The target was GDP-mannose pyrophosphatase from Sphingomonadales.

Target sequence: MEAHVAPWGDGGQWEFVKRARGIQAAVIVALTDLHELVLVEQYRAPLGCPCIELPAGLVGDETEGEDVFDSARRELFEETGFEAETWEAFGEFASSPGMVGEIFHLYRATRLTRTGPGGGVDNEGIVPHIVPVSQIPSFIESARARGCAIDTRLLIGLSLV

Starting binder sequence: DKKYLEIALPAFVEAVAEYIEKGADEAKEFLRRIYKQIAKESGNPEVVEYVKKRFELILAIIR

Predicted complex (target, then binder):
């Protein structure tokens, strides 16, 4: 019988761990039936420039314990206008090896239908891009020439295209 | 199907860690080394081709 974090806890350490895990991210590799990767471009104040990223969003910033999968679907739609009929989960990953940091949940979404305009909610200024997988290197080169940074989680997601 | 992903995803996670910690040249060297090892050890040309295609994408982007 495996030990469970919850059954260990009648102390504050368990409650501390629960609270610390209230905010996580969902990251989505969304592929069209034409083998196109859905990317987003948005300005990132810490970087001081736009960044090319996979569609992504924080989980739990509205409600502690929010379903990660529901957040992934919502963020994909809000940012890109796409809904997907098929979703596959690939688990949790840390942002940096050996360091406590943001945990992100990686999904692949397929059988896409575009049902909205995307771009995020008011004032986000998110620009969706639909890029044939074979053209991703040239797209990235062009984006860098425009002054964009490239999110490293995108690089991990390329394993799923 | 899943066997291909079980190879590629961990390799890309480690390659990005190398990129962050040591830069592009080290990450590229790591990716080429892993690809060579997979190609040498695998008896399955579908796995080798799957890995090659994805490795070519990430190698073209890391600078």
């Amino acid at each position: 019988m495996e030990a469970h974090v919850a059954p260990w806890g009648d102390g504050g350490q368990w409650e501390f761990v629960k609270r610390a895990r209230g905010i996580q991210a969902a990251v989505i590799v969304a592929l069209t039936d034409l083998h196109e990767l859905v990317l987003v471009e948005q300005y990132r104040a810490p970087l001081g420039c736009p960044c090319i990223e996979l569609p992504a969003g924080l989980v739990g910033d509205e409600t502690e314990g929010e379903d990660v999968f529901d957040s992934a679907r919502r963020e994909l739609f809000e940012e890109t206008g796409f809904e997907a009929e098929t979703w596959e989960a690939f688990g949790e990953f840390a942002s940096s090896p050996g360091m406590v940091g943001e945990i992100f949940h990686l999904y692949r979404a397929t059988r896409l239908t575009r049902t909205g305009p995307g771009g995020g909610v008011d004032n986000e200024g998110i620009v969706p891009h639909i890029v044939p997988v074979s053209q991703i290197p040239s797209f990235i080169e062009s984006a860098r020439a425009r002054g964009c940074a490239i999110d490293t989680r995108l690089l991990i997601g390329l394993s799923l295209v | 199907d899943k066997k291909y992903l079980e190879i590629a995803l961990p390799a890309f996670v480690e390659a990005v860690a190398e990129y962050i910690e040591k830069g592009a040249d080290e990450a590229k060297e790591f990716l080429r080394r892993i690809y060579k090892q997979i190609a040498k050890e695998s008896g399955n040309p579908e796995v080798v081709e799957y890995v090659k295609k994805r490795f070519e994408l990430i190698l073209a982007i890391i600078r």

All structures and effects on binding described here were predicted by computer, not measured.

The mutant E6L, in the binder's first helix, was predicted to strengthen binding. The glutamate had made no stable contact with the target, whereas the leucine rested against F90, on a target strand. Binder A8 also came to touch target S159. A nonpolar side chain probably covered the aromatic ring better than a charged one could. This mutant became the baseline.

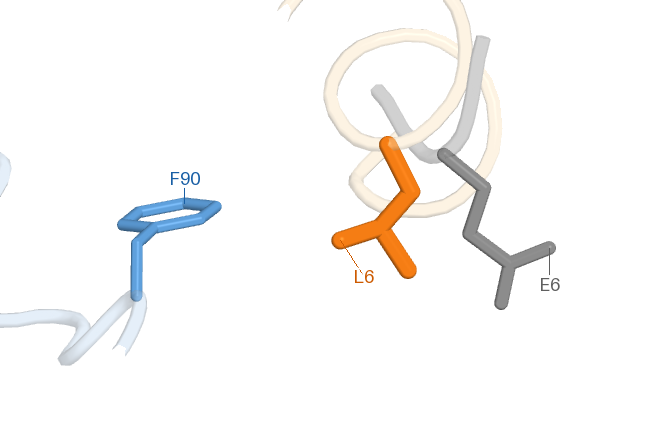
E6L beside target F90, with the old side chain in gray, the new one in orange and the target's residues in blue. The close-ups each come from a single predicted structure, whose polar contacts are dashed; the text counts only contacts that most of the models share.

Two positions along, A8Q came out behind the baseline in the prediction. The alanine had touched target S159, but the glutamine found no lasting partner, and the binder shifted. Binder L5 and L9 left target F90, while binder P10 met target F93 and L106. The longer, polar side chain may not have fitted the original arrangement.

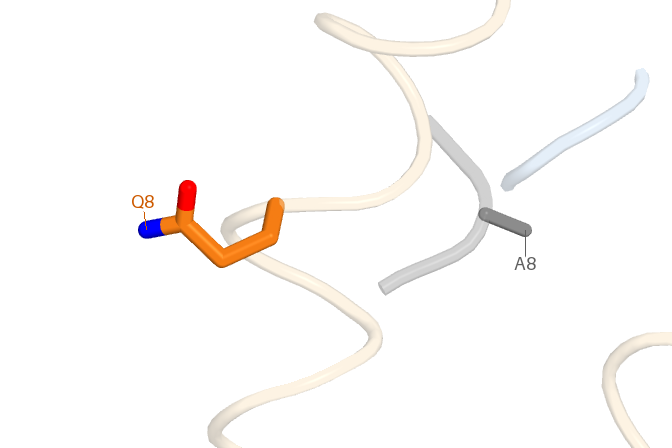
A8Q, with the old binder superimposed on the new pose and no target residue near enough to draw.

With A17K, predicted binding was essentially unchanged. Neither alanine nor lysine at this first-helix position made steady contact with the target, so the added charge apparently had nothing to act on. The baseline was retained.

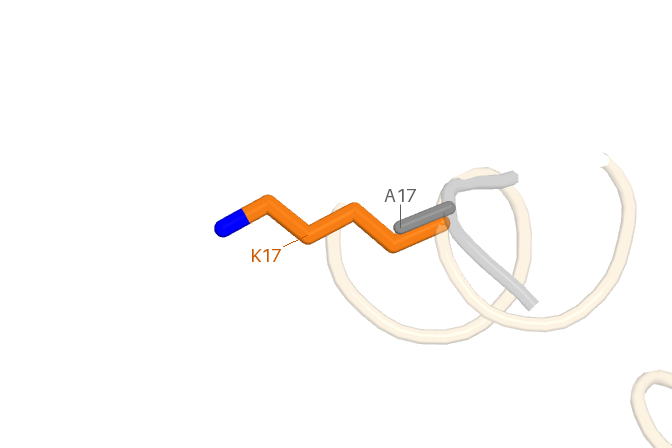
A17K, with no target residue close enough to be shown.

F12I was predicted to weaken binding. The phenylalanine, in the first helix, had lain against L158 and S159 of a target helix, and the isoleucine reached only S159. Binder I58 took up contact with target L158, but binder V16 lost target T152. In this setting, the smaller, branched side chain seemed to fill the space less well than the ring.

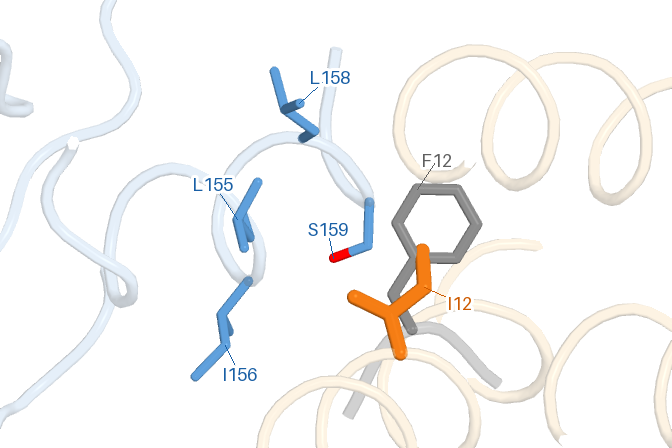
F12I with target L155, I156, L158 and S159.

The mutant L9M fell far behind in the prediction. The leucine had sat against F90, F93 and L106, a hydrophobic patch on the target's strands. Methionine kept the phenylalanines but exchanged L106 for target L160, and binder I58 lost target L155. A new salt bridge from binder D1 to target R108 did not compensate. Since both side chains are nonpolar, leucine's branched shape probably mattered.

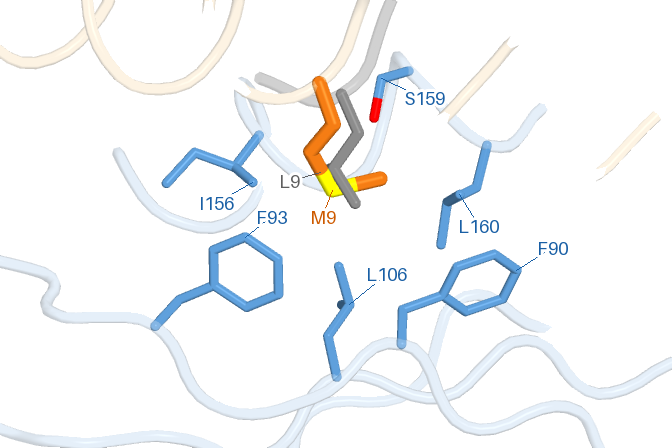
L9M among target F90, F93, L106, I156, S159 and L160.

For K2F/I61Q, the prediction was of much weaker binding, and the binder could not be placed with confidence. In the baseline, K2 lay against target F90 near the start of the first helix. I61, in the third helix, touched target I140 and L155 and hydrogen-bonded through its backbone to target R144. A polar amide would plausibly suit those hydrophobic neighbors poorly, but the effects of the two replacements could not be separated.

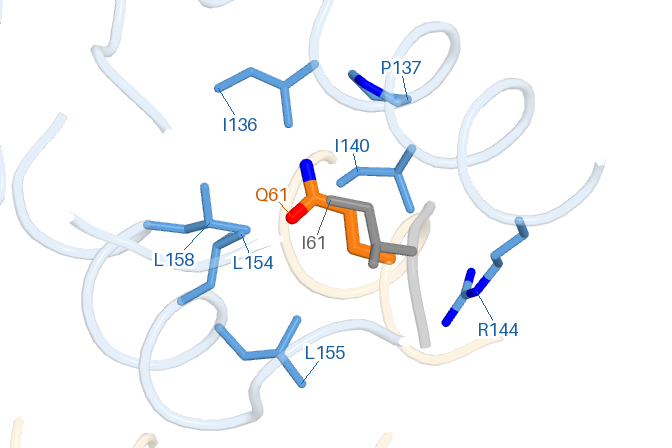
I61Q, overlaid on the earlier design's pose, with target I136, P137, I140, R144, L154, L155 and L158.

K2R left predicted binding about where it was. The arginine preserved the contact with target F90 and added a salt bridge to target E88 and a hydrogen bond to the backbone of target A89. Such polar interactions compete with water, which may explain why they brought no net gain. The lysine stayed.

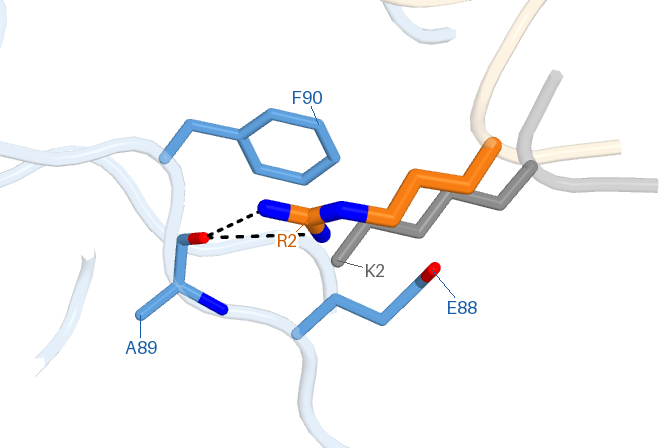
K2R next to target E88, A89 and F90.

The double replacement R54I/R63H came out far behind in the prediction, with no reliable placement on the target. R54, in the third helix, had touched target S159 and V161 and hydrogen-bonded to the V161 backbone, which an isoleucine side chain cannot do. R63, at the binder's tail, had formed a salt bridge with target E141 while lying against the like-charged target R144. Losing either arginine could have been responsible.

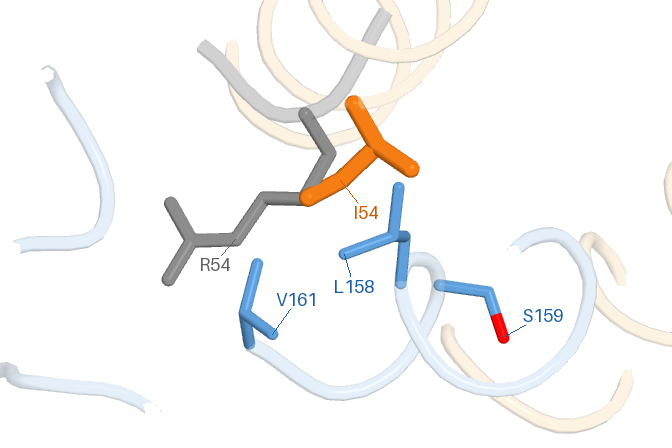
R54I with target L158, S159 and V161.

L5Y made little difference to predicted binding and was not kept. The leucine, in the first helix, had contacted target F90, R108 and L160, and the tyrosine retained F90 and L160. The position evidently had room for a ring but gained nothing from it.

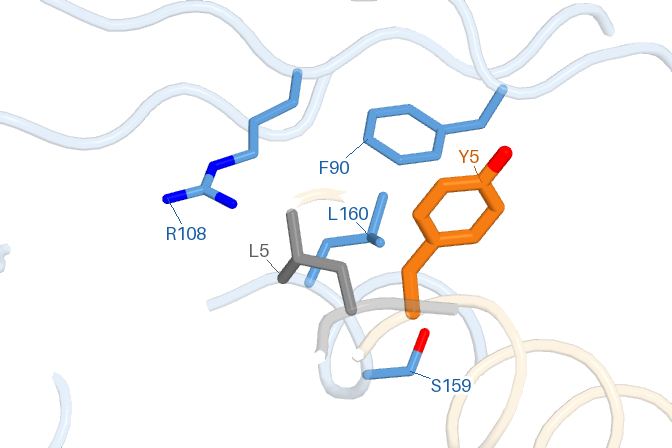
L5Y alongside target F90, R108, S159 and L160.

V16Q was predicted to weaken binding sharply. The valine, in the first helix, had nestled against T152, L155 and I156 on a target helix, whereas the glutamine only grazed L155. This largely nonpolar surface appeared to need a compact hydrophobic partner and probably offered little to an amide.

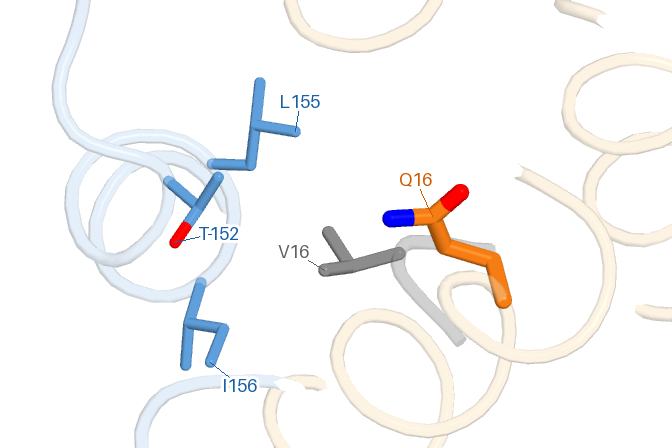
V16Q facing target T152, L155 and I156.

Near the end of the third helix, A60V came out behind in the prediction. Both alanine and valine touched target P137, so the contacts did not explain the loss. Valine may have crowded the proline, or its lower helix propensity may have been a cost.

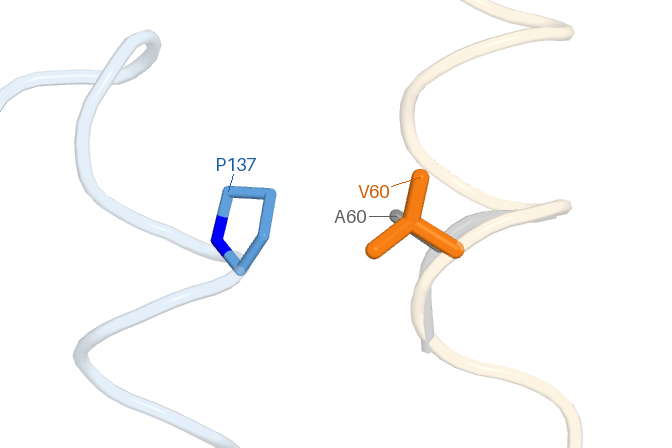
A60V beside target P137.

The mutant L5V finished about level with the baseline in the prediction and was set aside. Like the tyrosine, the valine kept target F90 and L160 and let go of target R108, while binder L9 now also reached L160. Position 5 thus seemed tolerant of both larger and smaller side chains.

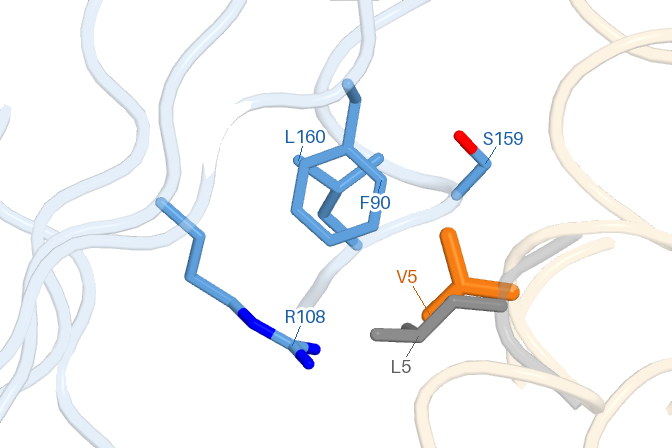
L5V with target F90, R108, S159 and L160.

Weaker binding was predicted for K2M. Methionine lay against target F90 as lysine had, and binder F12 gained contact with target I156, so no lost contact accounted for the result. Because arginine had been tolerated, a positive charge near target E88 may have been useful.

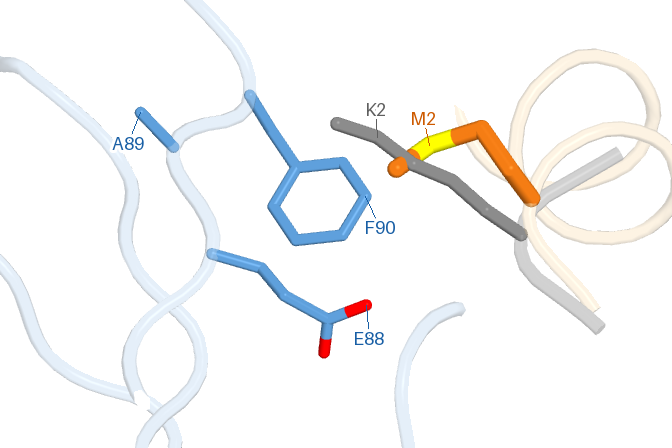
K2M near target E88, A89 and F90.

L57V was predicted to weaken binding greatly. The leucine had extended from the third helix to target P137, whereas the shorter valine lost the proline and touched target L158 instead. Leucine's reach was probably needed here, and valine's branching close to the backbone also suits a helix less well.

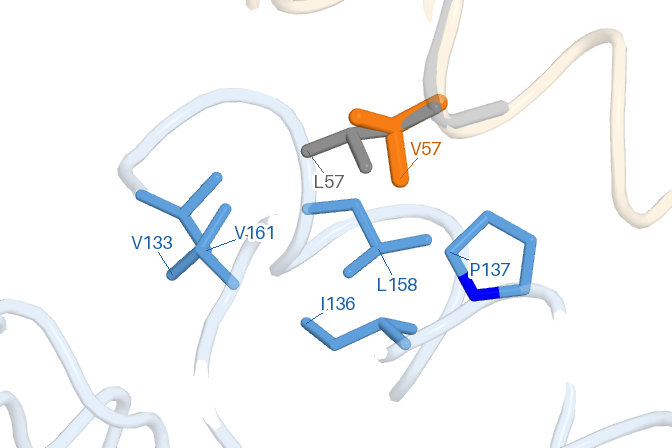
L57V among target V133, I136, P137, L158 and V161.

The mutant L5A/I20K came out ahead in the prediction. The alanine still touched target F90 and L160, though not R108. Farther along the first helix, I20 had only brushed S96 in a target loop, whereas the lysine hydrogen-bonded to the backbone of target S95 and lay against target T152. Binder Y50 also gained a hydrogen bond to the backbone of target S159.

Lysine's long chain and terminal amine are well suited to reaching a backbone carbonyl. The earlier tolerance at position 5 hinted that K20 supplied the gain, but neither replacement was tested alone. Both were carried forward in the new baseline.

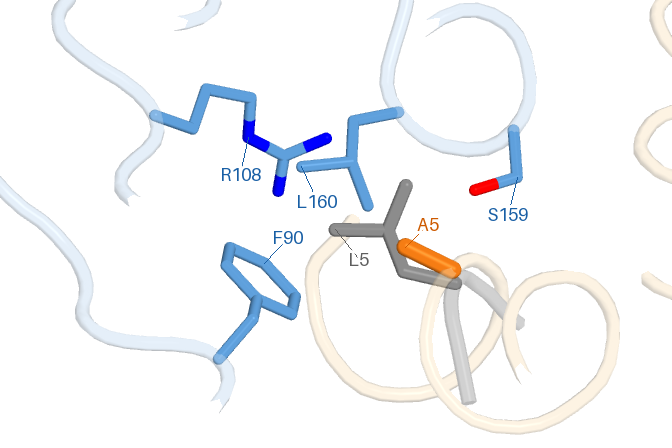
L5A with target F90, R108, S159 and L160.

L9F/F12W came out far behind this baseline in the prediction. At position 9, phenylalanine kept target F93 and L106 but traded target F90 for S159. At position 12, tryptophan hydrogen-bonded to the backbone of target L155 and touched target I156 and S159, but gave up L158. Binder A5, V13 and R54 also lost contacts. Together, the larger rings probably disturbed the close fit, although the share of each was unknown.

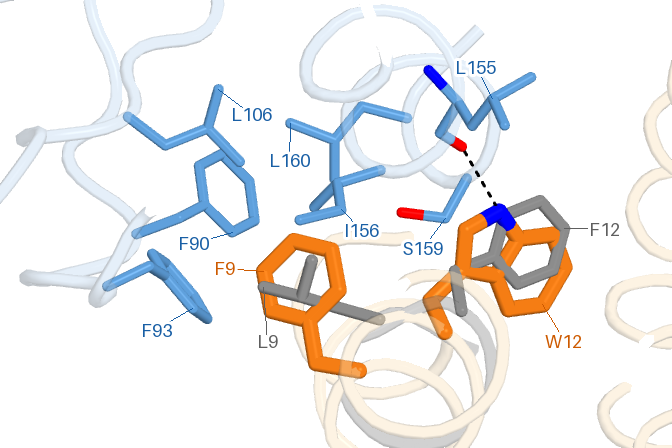
L9F/F12W with target F90, F93, L106, L155, I156, S159 and L160.

I58E was predicted to weaken binding severely, and the modelled complex became uncertain. The isoleucine, in the third helix, had rested against target L155. Glutamate would put a charge against that hydrophobic side chain, and the cost of shedding its water was a likely cause.

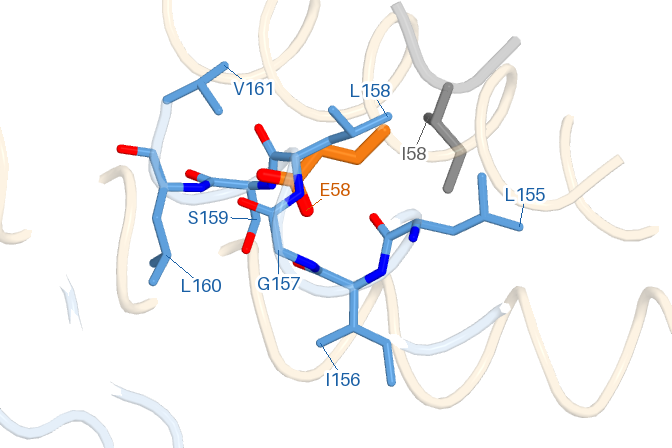
I58E, superimposed on the earlier design's pose, with target L155, I156, G157, L158, S159, L160 and V161.

F12I/V13A roughly matched the baseline in the prediction and was not adopted. I12 again kept target S159 and lost L158, and A13 only skimmed target F93 and I156, which the valine had contacted fully. Meanwhile, binder L9 reached target S159, Y19 reached L155 and I58 reached L158. These adjustments may have offset the smaller side chains. F12I alone had been unfavorable, but on an earlier baseline, so the difference could not be credited to V13A.

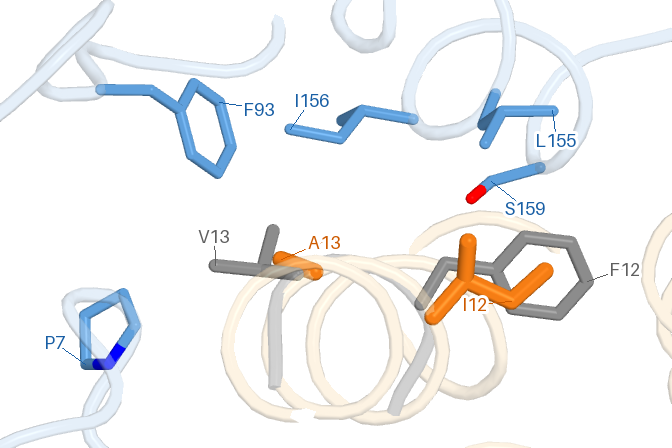
F12I/V13A, with the old binder overlaid on the new pose, beside target P7, F93, L155, I156 and S159.

The best design overall carried L5A, E6L and I20K. It came out far ahead of the starting binder in the prediction, and its interface was modelled with confidence.

Final binder sequence: DKKYALIALPAFVEAVAEYKEKGADEAKEFLRRIYKQIAKESGNPEVVEYVKKRFELILAIIR

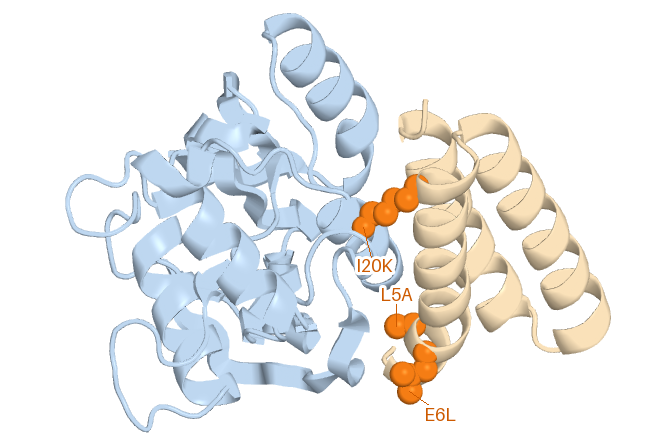
The whole final complex, with the target in pale blue, the binder in pale orange and the side chains that differ from the start as orange spheres.

For this target, the predictions favored a binder with closely fitted hydrophobic side chains on two helices. On the first, these were leucine at position 6 against target F90, leucine at 9 against target F90, F93 and L106, and valine at 16 against target T152, L155 and I156. Phenylalanine at 12, against target L158 and S159, was preferred, although isoleucine was tolerated in one combination. On the third helix, the predictions favored leucine at 57 and a small alanine at 60 against target P137, and isoleucine at 58 against target L155. Isoleucine at 61, against target I140 and L155, was changed only as part of a pair, but also appeared worth keeping.

Around this core, the predictions favored a positive residue at binder position 2 and lysine at 20, the latter tested only together with alanine at 5. The best design also kept Y50 and R54, both hydrogen-bonded to the target's backbone. Binder positions 5 and 17 tolerated the replacements tried. The changes to avoid were polar or charged side chains at 16 and 58, larger ones at 8 and 60, a shorter one at 57, methionine at 2 or 9, bigger rings at 9 and 12 together, and the joint loss of R54 and R63.